Designing an antibody Fv against TusD

The target is the sulfurtransferase complex subunit TusD from Pseudomonadota, whose residues are written without a prefix: MIYSLLVMSPPASGSSAATAARFAQALIEAGHSIRRVFFLDEGVTCASSLAVFPQDESSGLQAWVDLAERHGVDLVLCVSSALRYGMLDNTEAERHERPCASIHPRFTISGLGQLVDATATSDRLVTFGG

The starting Fv has heavy (H:) and light (L:) chains, each numbered sequentially: VH: QVQLQESGPGLVKPSETLSLTCTVSGFSRRNNFIHWVRQAPGKGLEWLGVILLFSYPIYNTPFTSRLTISVDTSKNQFSLKLSSVTAADTAVYYCARTGTYGIDHWGQGTLVTVSS VL: EIVLTQSPDFQSVTPKEKVTITCRASQSVSEDLHWYQQKPDQSPKLLIKHASELASGIPSRFSGSGSGTDFTLTINSLEAEDAATYYCQQDYNDPETFGQGTKLEIK

The predicted pose of the binder on its target:
């Protein structure tokens, strides 16, 4: 089956973001494919390359990056959410005169049209948080 | 076949709350991004908001304090409430759906007149 | 908010002519731009989705092109039934916005 995921909860609070990353990994291990993971609201902070977590916690960043690099999973941040929470790529950092990008380069910033496409091209959409 | 039908009072007094219902049939539950759009007489289209996946509303900025978009999942009914209305809120109100790219299904629209 | 500016606001055209309507966005919307036709006393109808994809049931005389900030709707060999108001709309960034509309009349 083809899945897409909607992640609305941050890695810094609760367990929904961590659960989403584990679910995505389990889908791949079960022989399913992931069309897109769309990050919305506070969920966009999953892409932070700058967040520092206690040693016994994880943002899940490397798990998301592994999914993108090894399985071609498309990782997309909602543009308005990304801007609001300071989740910038090089283009947005330059446009808004910020010192540097704050997201891992495997994440793409794009609009809600990418969430619509994900729902239309997937068999299932699974939502985490909200 | 996706069908949307708006319903509600055609006349609302100033300062009161405009309340509309959109009944949706023939749809995939996964692909229902339900929008509300209005059009004042002789004017263009104005996007009011959308509710994503039956749970997450996004509102146009000028309306964030007055507008509530909600859903009753047991009845497949989407609701719009706009409080503190004035004559400027007189318009045809559409509910509409995005299942792929673009707003691909529109209700027939219902005229709401705000008048004392 | 992303402002969409259409050109022209109004055009009177002869049947069988080619018509071009433009939509300019105040910032890039990638390909997340859609075109609608609205006839008097009717609901809008989706014509072109995702900049260039023809919507279901729409005649092939309609086409769309562009990306980023500059988009074009083209009607090849205009027919009398094409008299309507045309809107562009973006859903790249919330709030979603519509252009001001282009009214076509057939002469």
């Amino acid at each position: 089956m083809i899945y897409s995921l909607l992640v609305m909860s941050p890695p810094a609070s609760g367990s929904s973001a961590a659960t989403a990353a584990r679910f995505a990994q389990a889908l791949i291990e079960a022989g399913h494919s992931i069309r897109r993971v769309f990050f919305l609201d506070e969920g966009v902070t999953c892409a932070s390359s700058l967040a520092v977590f206690p040693q016994d916690e994880s943002s899940g960043l490397q798990a998301w990056v592994d999914l993108a690099e090894r399985h071609g999973v498309d990782l997309v941040l909602c543009v308005s959410s990304a801007l609001r929470y300071g989740m910038l790529d090089n283009t947005e950092a330059e446009r808004h005169e910020r010192p540097c990008a704050s997201i891992h380069p495997r994440f793409t910033i794009s609009g809600l049209g990418q969430l619509v496409d994900a729902t239309a091209t997937s068999d299932r959409l699974v939502t985490f948080g909200g | 076949q996706v069908q949307l039908q708006e319903s509600g009072p055609g006349l609302v007094k100033p300062s009161e709350t405009l309340s509309l219902t959109c009944t949706v049939s023939g749809f995939s539950r996964r692909n229902n991004f339900i929008h509300w759009v209005r059009q004042a007489p002789g004017k263009g289209l104005e996007w009011l908001g959308v509710i994503l996946l039956f749970s997450y509303p996004i509102y146009n900025t000028p309306f964030t304090s007055r507008l509530t978009i909600s859903v009753d999942t047991s009845k497949n009914q989407f609701s719009l409430k706009l409080s503190s209305v004035t004559a400027a809120d007189t318009a045809v109100y559409y509910c509409a759906r995005t299942g792929t790219y673009g707003i691909d299904h529109w209700g027939q629209g219902t005229l709401v007149t705000v008048s004392s | 908010e992303i402002v969409l500016t259409q050109s022209p606001d109004f055009q009177s055209v002869t049947p069988k002519e080619k018509v071009t309507i433009t939509c300019r966005a105040s910032q890039s919307v990638s390909e997340d731009l859609h075109w609608y036709q609205q006839k008097p006393d009717q609901s809008p109808k989706l014509l072109i989705k995702h900049a260039s994809e023809l919507a279901s049931g729409i005649p092939s005389r309609f086409s769309g092109s562009g990306s980023g900030t500059d988009f074009t709707l083209t009607i090849n060999s205009l027919e009398a039934e094409d008299a309507a108001t045309y809107y562009c709309q973006q859903d790249y960034n919330d709030p979603e916005t519509f252009g001001q509309g282009t009214k076509l009349e057939i002469k």

Every structure, and every verdict on whether a change strengthens, weakens or maintains binding, is computed rather than measured.

What does L:D94->A do to the starting design? It brings a large predicted loss. In the parent, meaning the best design so far, this CDR-L3 aspartate hydrogen-bonds to S80 on a target helix. An alanine side chain cannot make that bond, which may explain the loss, although the mutant cannot be placed reliably on the target.

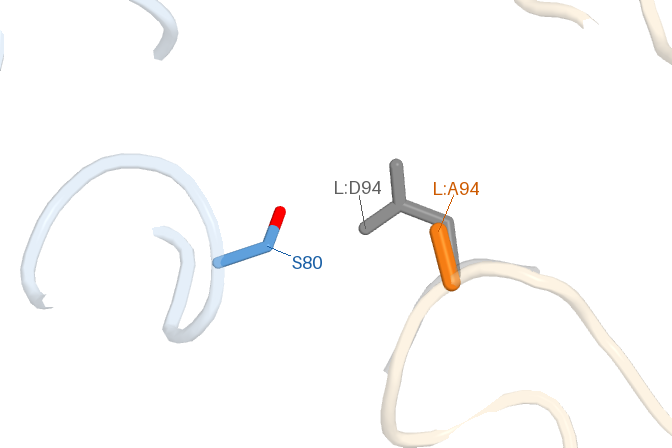
L:D94->A is laid onto the parent's pose near S80, with the old side chain gray, the new one orange and the target's residues blue. Only one of the repeated predictions is pictured each time, with dashes for its possible hydrogen bonds; a bond that most other predictions lack is treated as absent in the text.

How does H:Y56->N fare in CDR-H2? The calculation strongly disfavors it. The tyrosine rests against the target's nonpolar M8 and L40, while the mutant has no dependable binding geometry. Asparagine is probably too short and polar to cover that surface.

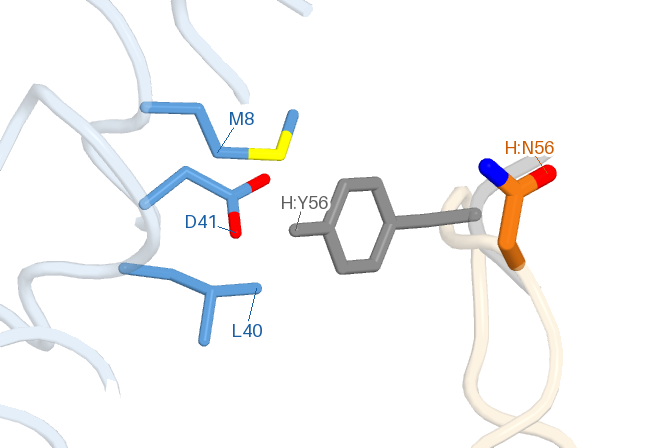
H:Y56->N is shown with target residues M8, L40 and D41.

What follows from H:Y101->N in CDR-H3? A loss is predicted. The tyrosine both lies against and hydrogen-bonds to D117, on the target helix spanning L112 to A120. The mutant's placement is uncertain, but asparagine presumably lacks the reach to do both jobs.

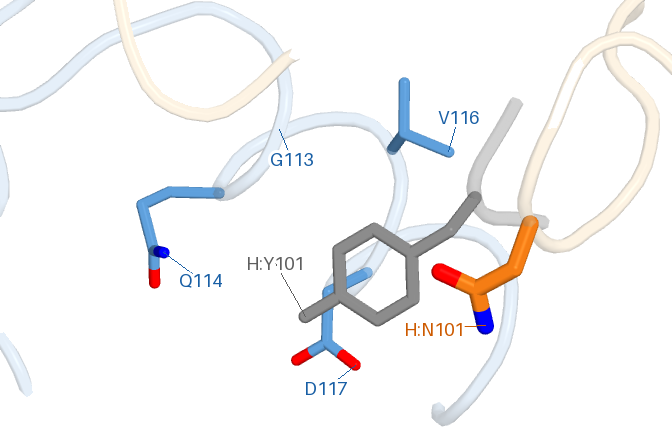
H:Y101->N appears beside G113, Q114, V116 and D117.

And what of the same substitution in CDR-L3, L:Y92->N? It too is disfavored. The ring covers V79, S110 and G111, and no trustworthy model of the mutant complex emerges. A flat ring can settle close to the backbone around such small residues, an advantage asparagine may give up.

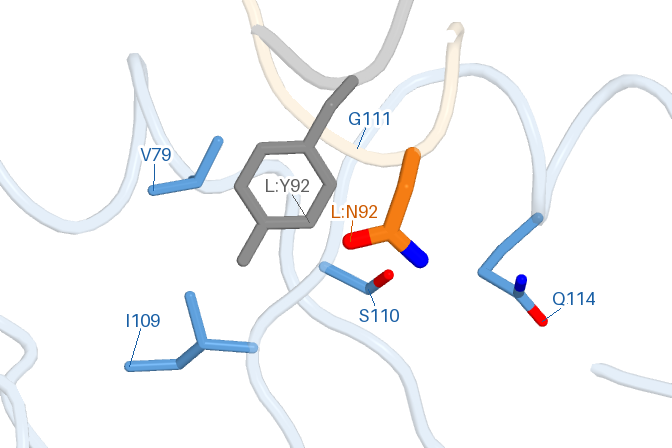
L:Y92->N is drawn with V79, I109, S110, G111 and Q114.

What happens next door with L:N93->L? This is a predicted gain, and the mutant becomes the parent. Asparagine packs against V79, whereas leucine meets both V79 and S80. Neighboring L:D94 adds packing and a backbone hydrogen bond to S80, although H:F33 loses contact with T119 and H:T100 with A120. A nonpolar partner for the valine seems to seat CDR-L3 more snugly on this helix.

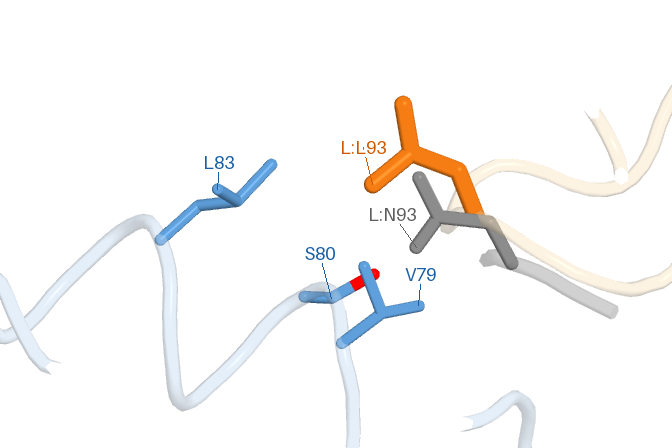
L:N93->L is shown near V79, S80 and L83.

With that leucine in place, how does L:Y92->Q do? The predicted loss is large. The parent's tyrosine lies on V79 and S110, and the mutant's contacts cannot be assigned with confidence. Glutamine is longer than asparagine, but a flexible amide appears to be no substitute for an aromatic face.

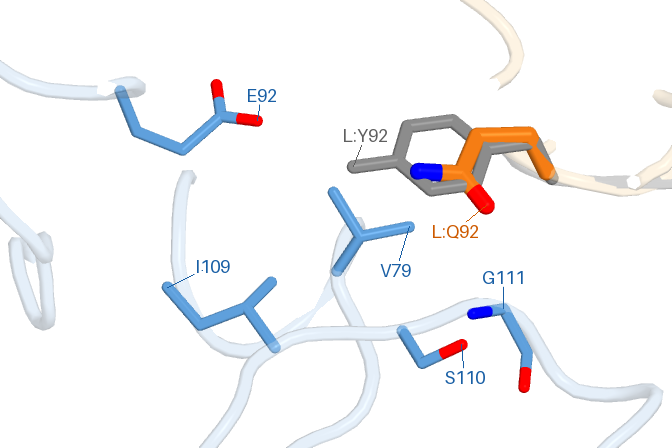
L:Y92->Q is overlaid on the parent's pose with V79, E92, I109, S110 and G111.

What does L:Y92->N give in this newer parent? It is disfavored again, now strongly. The ring that meets V79 and S110 is gone, and the calculation finds no convincing arrangement without it. Leucine at L:93 apparently cannot make up for the missing tyrosine.

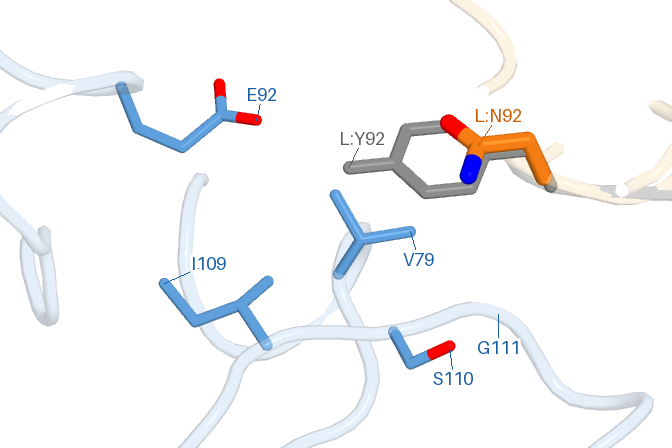
L:Y92->N is laid onto the parent's pose beside V79, E92, I109, S110 and G111.

What is the effect of L:S28->W in CDR-L1? Predicted binding is essentially unchanged, so the parent keeps its serine. Serine only grazes R95, while tryptophan packs against it, and H:Y56 gains a hydrogen bond to D41. Added contacts do not necessarily make a better design.

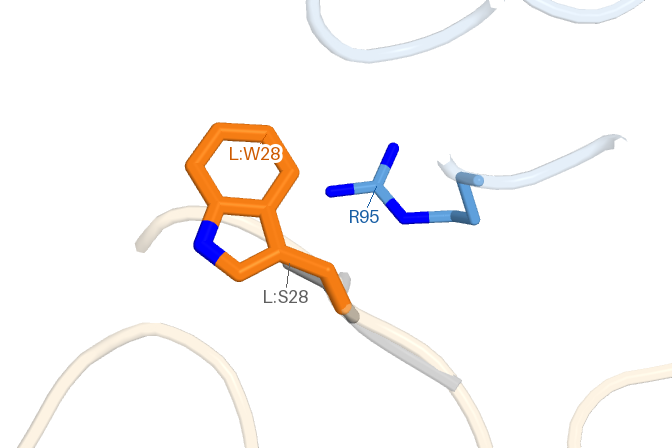
L:S28->W appears with target residue R95.

How does the calculation judge H:G99->E in CDR-H3? It favors the change, which is carried forward. Glutamate, like glycine, only brushes V116 and A120, so its own contacts do not explain the gain. Elsewhere, H:R29 forms hydrogen bonds to the backbone of T119 and S122, and H:F33 regains T119. The benefit may be indirect, coming through the way CDR-H1 meets the end of the helix.

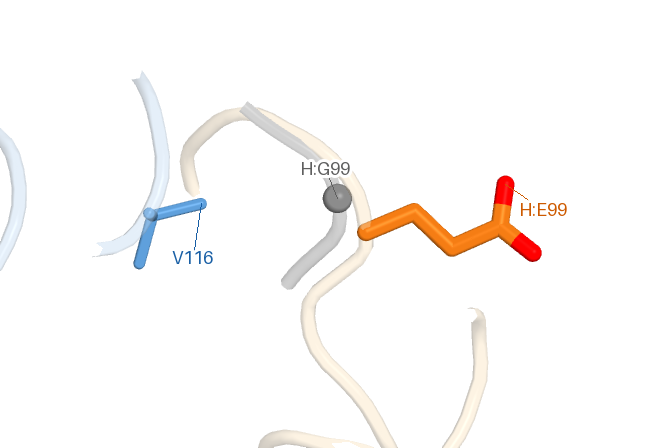
H:G99->E is drawn beside V116.

What comes of H:Y56->R? The result is a predicted loss. In this parent the tyrosine lies against L40 and D41, and arginine trades that packing for a salt bridge to D41. H:Y101 gains a hydrogen bond to D117, but H:R29 loses its bonds to T119 and S122. Pairing the charges seems not to repay what is given up.

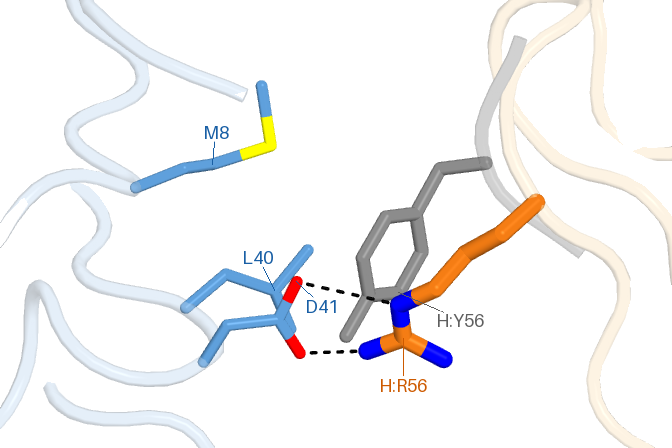
H:Y56->R is shown with M8, L40 and D41.

How does L:D91->F compare with the parent? It is disfavored by the calculation. This CDR-L3 aspartate hardly reaches L112, and phenylalanine does pack against it. However, H:R29 loses its hydrogen bonds to T119 and S122, and H:F33 comes away from T119. The bulky ring may win its local contact at the expense of the heavy chain's fit.

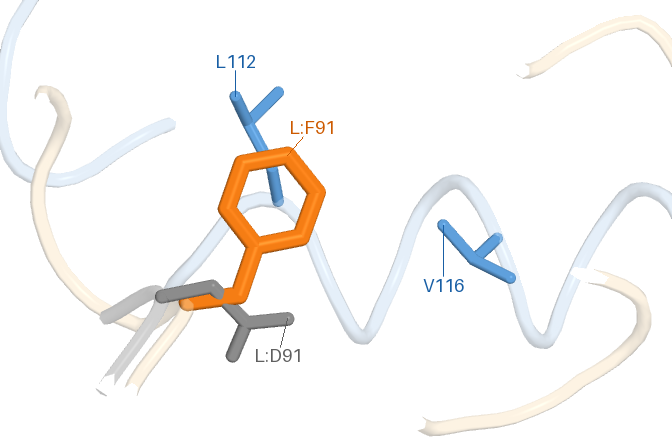
L:D91->F appears near L112 and V116.

What does H:L52->D do in CDR-H2? It produces a large predicted loss. Leucine makes a nonpolar contact with the target's L112, and with aspartate the binding mode is unresolved. Burying a charge against a hydrophobic side chain is costly, which is the likely reason.

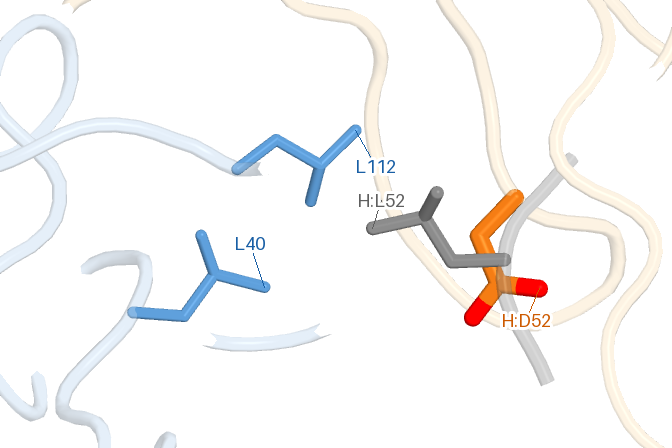
H:L52->D is drawn with L40 and L112.

Where does L:D94->N land? The calculation strongly disfavors it. Asparagine keeps the backbone hydrogen bond to S80 but no longer packs against that residue. H:R29 loses its bonds to T119 and S122, while new ones join H:R30 to the D123 backbone and H:Y56 to D41. Since alanine also fares badly here, the carboxylate itself may matter.

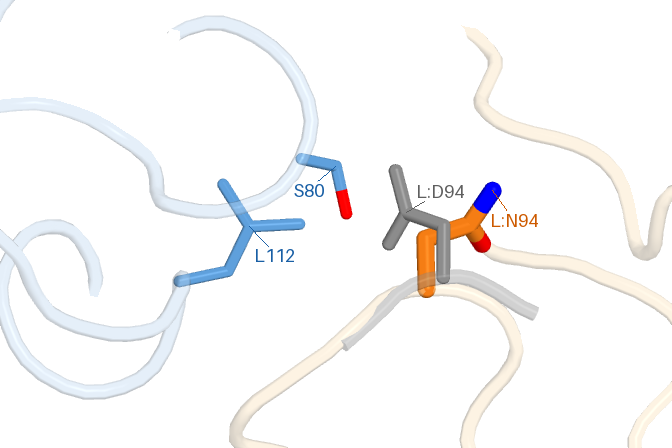
L:D94->N is shown beside S80 and L112.

What about L:D32->N in CDR-L1? A large loss is predicted. Aspartate makes only glancing contact with G111, as asparagine does with G113 and Q114, but the Fv shifts on the target. H:L52 picks up L40, H:I58 picks up L112 and H:Y101 hydrogen-bonds to D117, while H:R29 lets go of T119 and S122, and H:F33 of T119. The aspartate may help set the overall orientation, though its direct contacts do not show how.

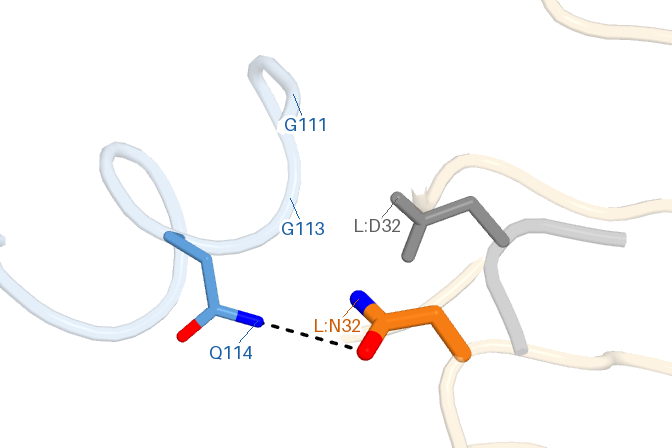
L:D32->N appears with G111, G113 and Q114.

How does H:F33->I fare in CDR-H1? It is heavily disfavored by the calculation. Phenylalanine spans L115, V116 and T119, whereas isoleucine holds only V116, and the H:R29 bond to S122 also disappears. Being hydrophobic seems insufficient here, with the breadth of the ring needed to bridge neighboring turns of the helix.

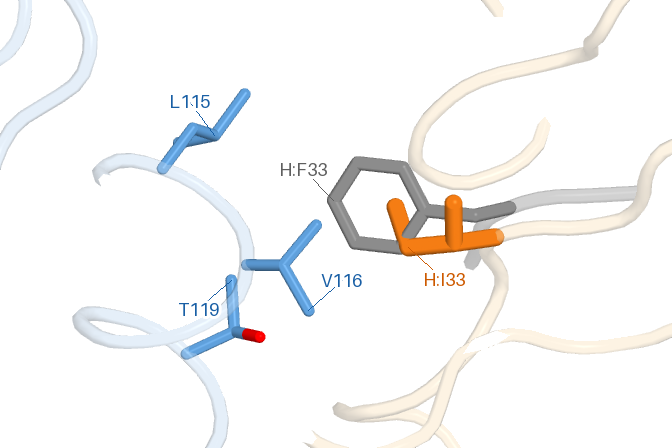
H:F33->I is drawn against L115, V116 and T119.

What is the verdict on H:Y56->V? It is a large predicted loss. Tyrosine's packing against L40 and D41 gives way to faint contact with M8 and L40. H:R29 and H:F33 also lose T119, and L:Y92 loses S110. Taken with asparagine and arginine, valine suggests that this position needs reach and a broad face, with the short side chains costing most.

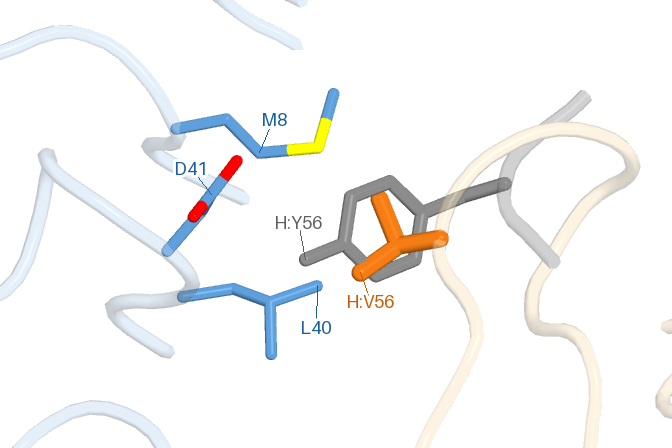
H:Y56->V is shown near M8, L40 and D41.

What does H:N32->L bring to CDR-H1? It brings a predicted gain and is kept. Asparagine scarcely meets T119, while leucine packs against it with no other contact gained or lost. Threonine carries a methyl group, which plausibly suits a nonpolar neighbor.

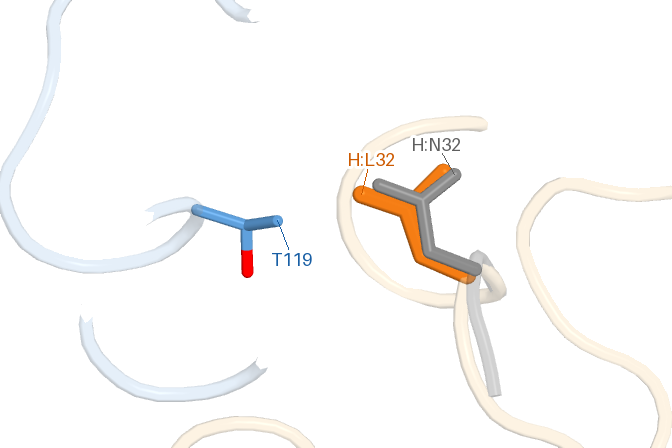
H:N32->L appears beside T119.

The best design overall combines L:N93->L + H:G99->E + H:N32->L, with a confidently modelled interface and a large predicted gain over the start. Its sequence is: VH: QVQLQESGPGLVKPSETLSLTCTVSGFSRRNLFIHWVRQAPGKGLEWLGVILLFSYPIYNTPFTSRLTISVDTSKNQFSLKLSSVTAADTAVYYCARTETYGIDHWGQGTLVTVSS VL: EIVLTQSPDFQSVTPKEKVTITCRASQSVSEDLHWYQQKPDQSPKLLIKHASELASGIPSRFSGSGSGTDFTLTINSLEAEDAATYYCQQDYLDPETFGQGTKLEIK

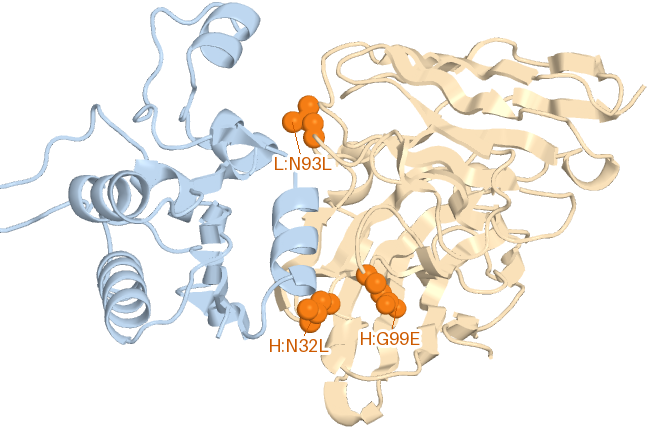
The whole final complex has the target in pale blue and the binder in pale orange, with the side chains that differ from the start as orange spheres.

The predictions favor a binder that covers the TusD helix from L112 to A120 with aromatic and nonpolar side chains. H:F33 spans L115, V116 and T119, leucines at H:32 and H:52 meet T119 and L112 respectively, and H:Y101 combines packing with a hydrogen bond to D117. Glutamate at H:99 is favored over glycine, perhaps because it helps H:R29 reach the backbone at the end of that helix. Beside the helix, tyrosine is the best residue tried at H:56, over L40 and D41. H:T98 on V116 and H:L53 on L125 also belong to the modelled interface, but no mutant tests them.

On the light chain, the predictions favor a CDR-L3 that grips the region around V79 and S80, with tyrosine at L:92, leucine at L:93 and aspartate at L:94. They also favor keeping the aspartates at L:32 and L:91, despite their slight direct contact. They argue against swapping the interface rings for smaller or more polar side chains, putting a charge at H:52 against L112, treating asparagine as a safe replacement for aspartate, and adding a local contact at the cost of CDR-H1's hold on T119 and S122.